The target is the mycobacterial cidal antitoxin MbcA, from Mycobacterium tuberculosis.

Target sequence: MGVNVLASTVSGAIERLGLTYEEVGDIVDASPRSVARWTAGQVVPQRLNKQRLIELAYVADALAEVLPRDQANVWMFSPNRLLEHRKPADLVRDGEYQRVLALIDAMAEGVFV

Starting nanobody, numbered sequentially along the chain: QVQLQESGGGLVQPGGSLRLSCAASGFTSSSYLMYWVRQAPEKGLEWVSTIRRRTGRIYYKDSVKGRFTVSRDNAKNTLYLQMNSLKPEDAAQYYCATLEFEGGPLFDYRGQGTQVTVSS

Every structure and outcome here is computed, and none is measured in an assay.

## Design 1: R54E

Does R54E push predicted affinity up or down? Far down, so the starting nanobody remains our reference, the design to beat. The binder's Arg54, in CDR2, lies against target Glu65 and near target Arg16. Reversing its charge might seem to suit Arg16, but the complex can no longer be modelled reliably. Repulsion from Glu65 is a plausible cause.

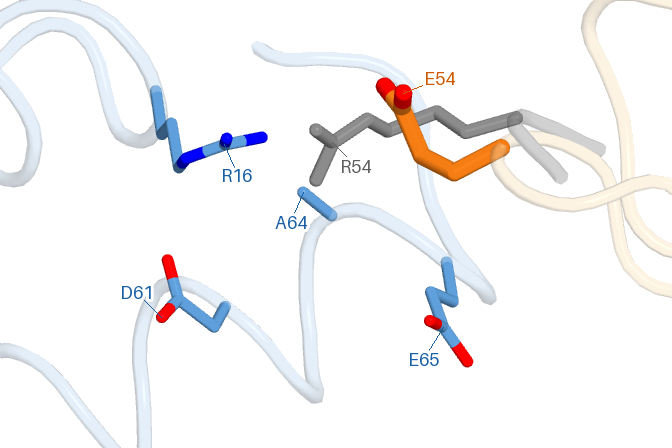
R54E, with the old side chain in gray, the new in orange, and target Arg16, Asp61, Ala64 and Glu65 in blue. These views use one predicted model apiece and draw its polar contacts as dashes; some don't hold up in repeat predictions, and the text doesn't count them.

## Design 2: E100M

Is E100M predicted to bind better than the reference, worse, or the same? Better, and it becomes the reference. The binder's Glu100, in CDR3, has no consistent partner, while methionine grazes target Leu67 and Gln71. Next door, binder Phe101 gains a backbone hydrogen bond to Gln71, though binder Tyr35 loses its bond to target Met107. Removing the charge may help the loop settle against a largely nonpolar surface.

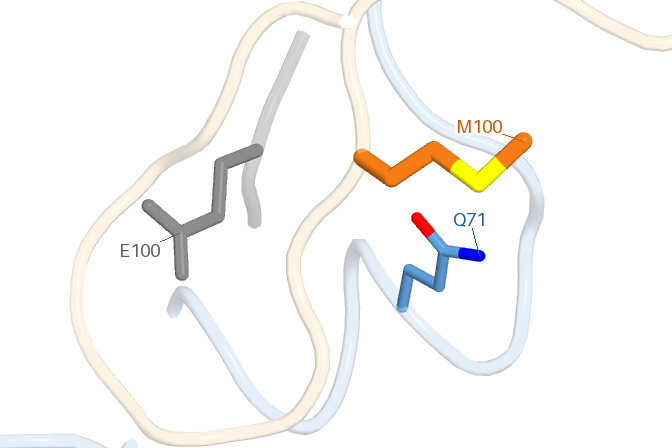
E100M beside target Gln71.

## Design 3: S31D+R52L

Does S31D+R52L reduce affinity? No, predicted affinity rises, and both mutations carry forward. Binder position 31, in CDR1, skims target Pro68 before and after, and in CDR2 Leu52 rests on target Glu65 as arginine did. Elsewhere, binder Tyr35 regains its bond to the target's Met107 backbone and joins binder Val37 against target Val113. Leucine may fit more easily, but neither mutation can be credited alone.

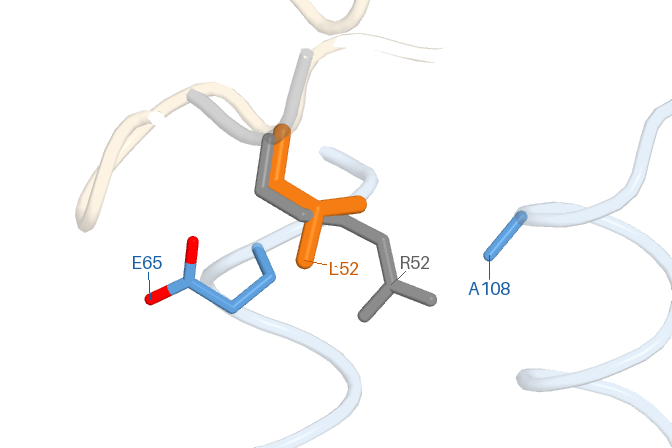
R52L with target Glu65 and Ala108.

## Design 4: R53L+T55K

Which way does R53L+T55K move predicted affinity? Neither way, it seems, so the reference stays. In CDR2, Leu53 gives up arginine's hydrogen bond to the target's Ala64 backbone, and Lys55 gives up threonine's side-chain bond to target Glu65. Both keep their backbone bonds to Glu65, suggesting that the loop's main chain does much of the work.

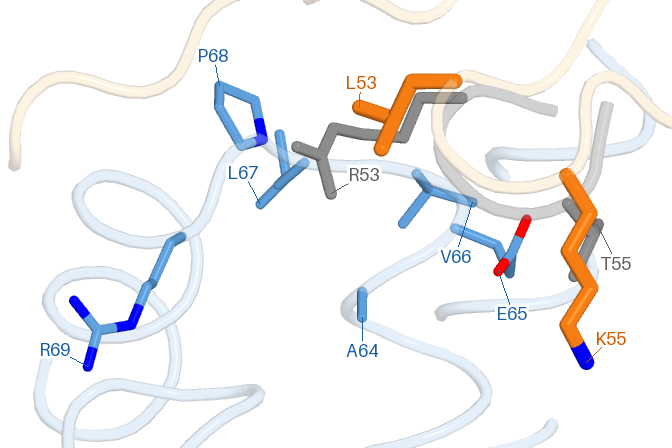
R53L+T55K along the target stretch from Ala64 to Arg69.

## Design 5: L33Y

Is L33Y better, worse or the same for predicted binding? Far worse, and it is dropped. The binder's Leu33, in CDR1, sits against target Val66. With tyrosine there, the prediction finds no convincing placement for the nanobody. The larger, rigid ring probably lacks room.

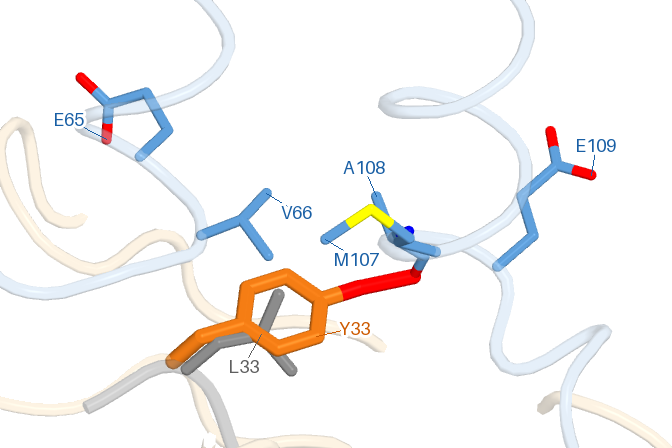
L33Y among target Glu65, Val66, Met107 and Ala108.

## Design 6: Y32R+T55N

Does Y32R+T55N weaken binding? Yes, predicted affinity falls, and the reference holds. In CDR1, Arg32 still meets target Pro68, but in CDR2, Asn55 loses threonine's hydrogen bonds and contact with target Glu65. Aromatic rings often sit well against proline, so losing the tyrosine could matter too. The two effects cannot be separated here.

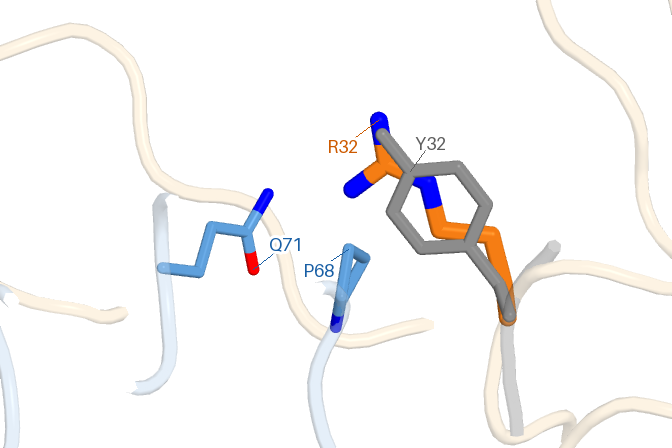
Y32R with target Pro68 and Gln71.

## Design 7: L52K+F101M

Does L52K+F101M send predicted affinity up or down? It stays about level, and the pair is not kept. Binder Lys52 maintains the contact with target Glu65. In CDR3, Met101 retains target Val74, Trp75 and the backbone bond to Gln71, but lacks phenylalanine's reach to Leu67 and Ser78. A new hydrogen bond from binder Glu102 to target Gln71 may help compensate.

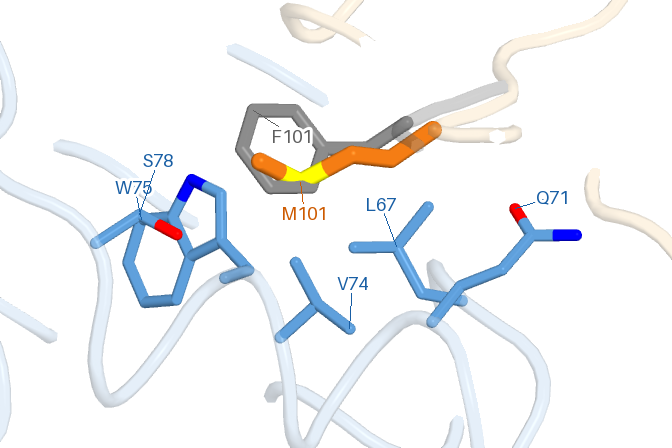
F101M with target Leu67, Gln71, Val74, Trp75 and Ser78.

## Design 8: G103F

How does G103F compare with the reference? It is predicted to bind worse and is set aside. The binder's Gly103, in CDR3, brushes target Val74 and Ser78. Phenylalanine finds no lasting contact there, while binder Leu99 loses target Met107 and binder Phe101 loses target Ser78. The loop may need glycine's small size or flexibility.

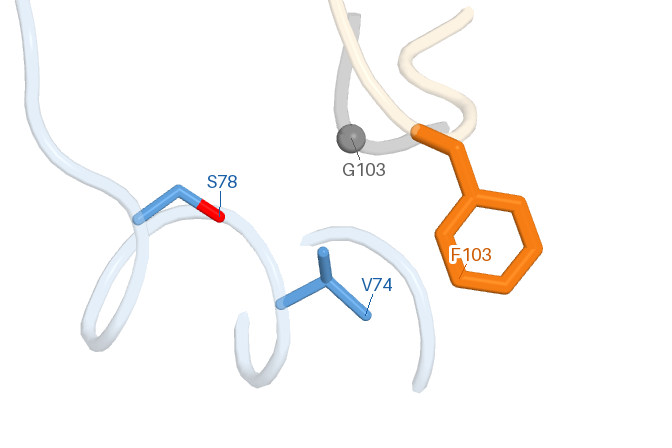
G103F near target Val74 and Ser78.

## Design 9: D108T

Does D108T cost the binder affinity? No, predicted affinity increases, making this the new reference. Near the end of CDR3, Asp108 lightly touches target Val113, while threonine lightly touches target Phe112. Such faint contacts do not explain the gain, though removing a charge beside these hydrophobic residues may help.

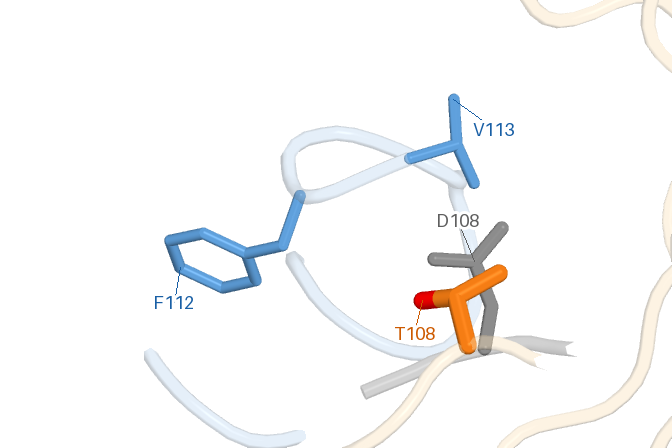
D108T with target Phe112 and Val113.

## Design 10: M100L

Does M100L raise or lower predicted affinity? It raises it slightly, and leucine joins the reference. The binder's Met100 only skims target Gln71, and Leu100 skims target Leu67 as well. Binder Leu99 now also contacts Leu67, and binder Arg53 hydrogen-bonds to that residue's backbone. The benefit may come from seating these other residues better.

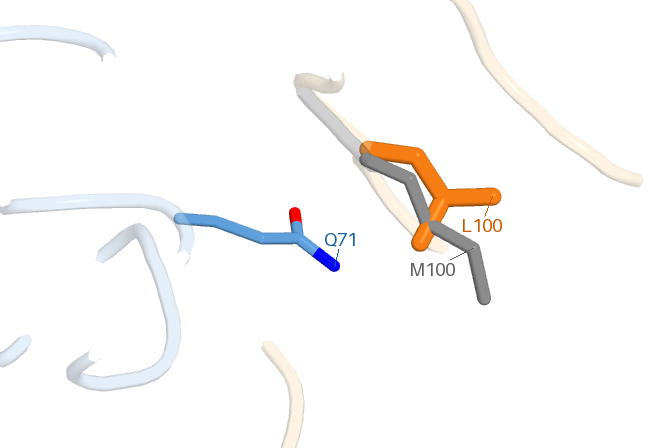
M100L beside target Gln71.

## Design 11: T55R+L100T

Is T55R+L100T better, worse or the same for predicted binding? About the same, so the reference is unchanged. Binder Arg55 loses threonine's hold on target Glu65, while Thr100 in CDR3 keeps the faint contacts with target Leu67 and Gln71. The bonds from position 55 appear dispensable here, perhaps offset by new contacts such as binder Trp47 with target Val113.

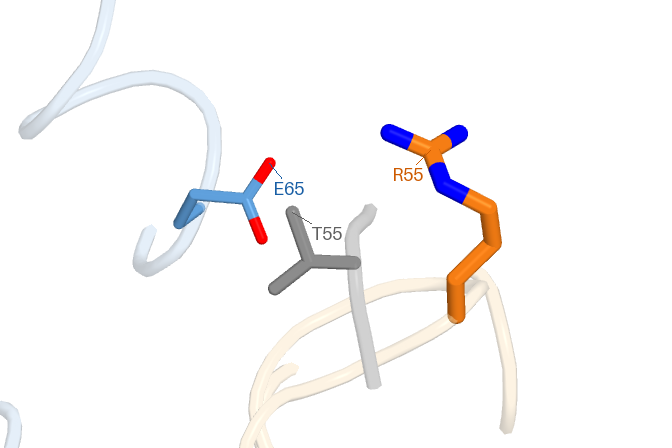
T55R beside target Glu65.

## Design 12: L33V

Does L33V reduce affinity? Yes, predicted affinity decreases, and leucine stays. Binder Val33 still reaches target Val66, but binder Arg53 loses its hydrogen bond to target Leu67, and binder Leu99 loses touch with that residue. Together with the tyrosine result, this suggests a site that closely matches leucine's size and shape.

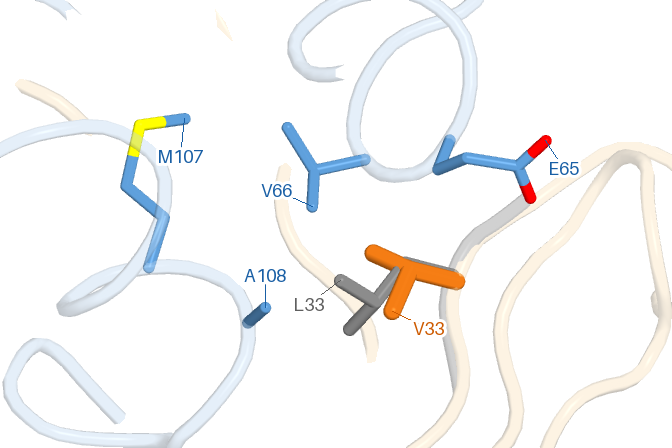
L33V among target Glu65, Val66, Met107 and Ala108.

## Design 13: G103I

Which way does G103I shift predicted affinity? Slightly down, so glycine remains. Isoleucine gives up glycine's light contact with target Val74 and Ser78, and binder Phe101 again loses Ser78. Both larger residues fare worse at this CDR3 position, consistent with a loop that prefers no side chain there.

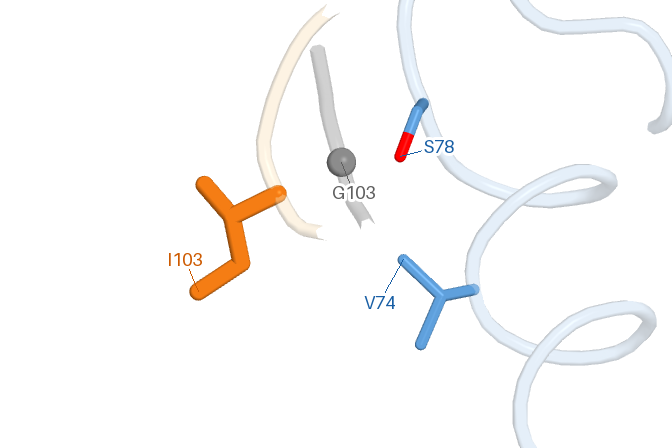
G103I near target Val74 and Ser78.

## Design 14: L52Y+R54M

Is L52Y+R54M expected to bind better than the reference, worse, or the same? Worse, and neither mutation is kept. Binder Tyr52 adds contact with target Ala108. Binder Met54 keeps the backbone bond to target Glu65 but cannot form arginine's salt bridge with it. Binder Tyr35 and Val37 also lose target Val113. The missing charge, the added bulk or both could be responsible.

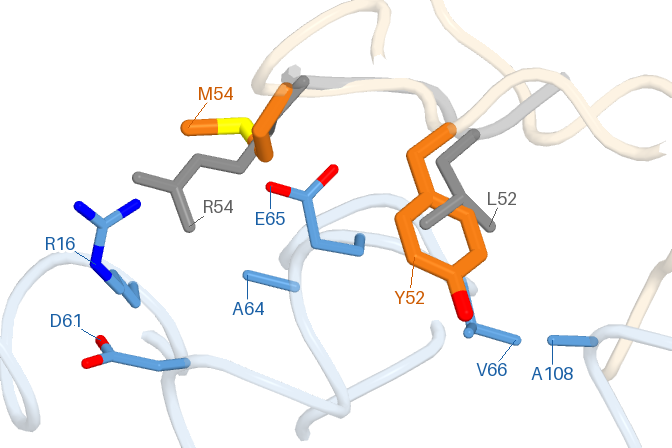
L52Y+R54M with target Arg16, Ala64, Glu65 and Ala108.

## Design 15: T108A

Does T108A weaken binding? Yes, predicted affinity slips slightly, and threonine stays. In the current reference, the binder's Thr108 leans on target Val113, whereas alanine makes no consistent contact. Since both are neutral, threonine probably offers some useful packing beyond simply replacing the original aspartate's charge.

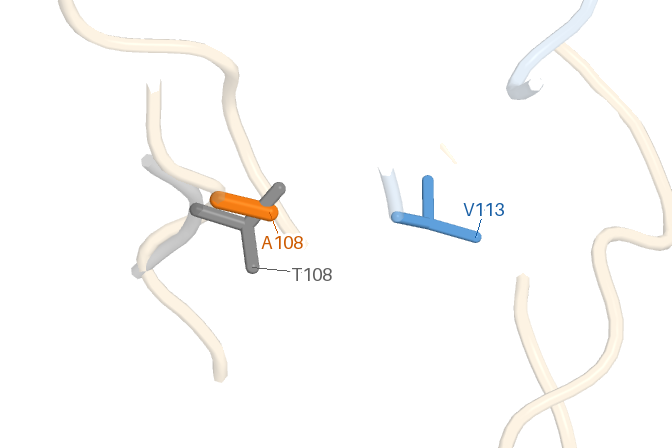
T108A beside target Val113.

## Design 16: L99I

Does L99I push predicted affinity up or down? Neither, it seems, and the reference stands. In CDR3, Leu99 spans target Leu67 and Met107, while isoleucine keeps only Leu67. A similarly sized hydrophobic side chain appears to be enough, despite the different branching.

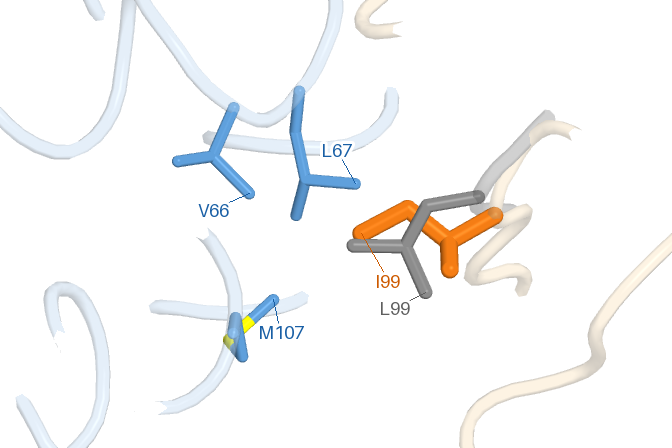
L99I with target Val66, Leu67 and Met107.

## Design 17: L52R+T55S

How does L52R+T55S compare with the reference? Its predicted binding is far worse, and it is discarded. Binder Arg52 still meets target Glu65, and binder Ser55 keeps the hydrogen bonds to it but loses threonine's packing. Between them, Arg54 loses its backbone bond and packing with Glu65. Position 55 tolerates larger changes in other pairs, which casts suspicion on Arg52, but neither mutation is tested alone.

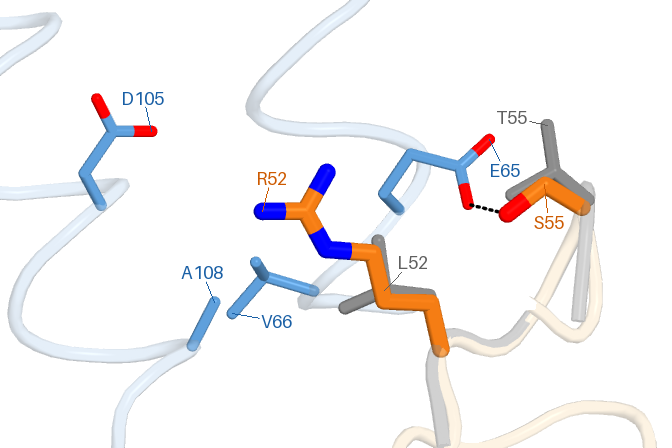
L52R+T55S with target Glu65, Val66, Asp105 and Ala108.

## What MbcA wants from a binder

The best overall is design 10, which carries S31D+R52L+E100L+D108T and is predicted to bind far better than the start.

Final sequence: QVQLQESGGGLVQPGGSLRLSCAASGFTSSDYLMYWVRQAPEKGLEWVSTILRRTGRIYYKDSVKGRFTVSRDNAKNTLYLQMNSLKPEDAAQYYCATLLFEGGPLFTYRGQGTQVTVSS

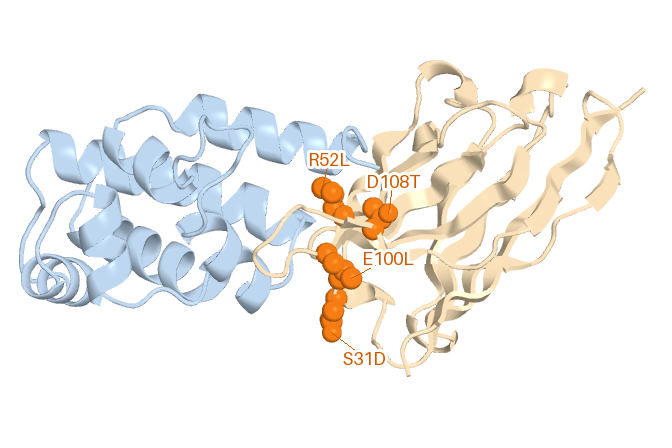
The final complex, with the target in pale blue, the binder in pale orange and side chains that differ from the start as orange spheres.

The predictions favor a CDR2 that holds target Glu65 through backbone hydrogen bonds and a salt bridge from Arg54. Leucine suits binder position 52, while positions 53 and 55 accept some paired substitutions. In CDR1, leucine is the best residue tried at position 33, against target Val66, and binder Tyr32 lies on target Pro68.

The rest of the modelled interface is largely hydrophobic. Binder positions 99 and 101 suit nonpolar side chains that together cover target Leu67, Val74, Trp75 and Met107. Binder Tyr35, Val37, Trp47, Thr50 and Leu106, none of them varied here, meet the target's tail from Met107 to Val113. At the margins, the predictions prefer neutral residues to acids at binder positions 100 and 108, with leucine and threonine respectively in the best design.

In the binder, they argue against an acid at 54, a ring or a shorter side chain at 33, and bulk in place of Gly103. Less certainly, because the evidence comes from paired mutations, they also disfavor arginine or tyrosine at 52.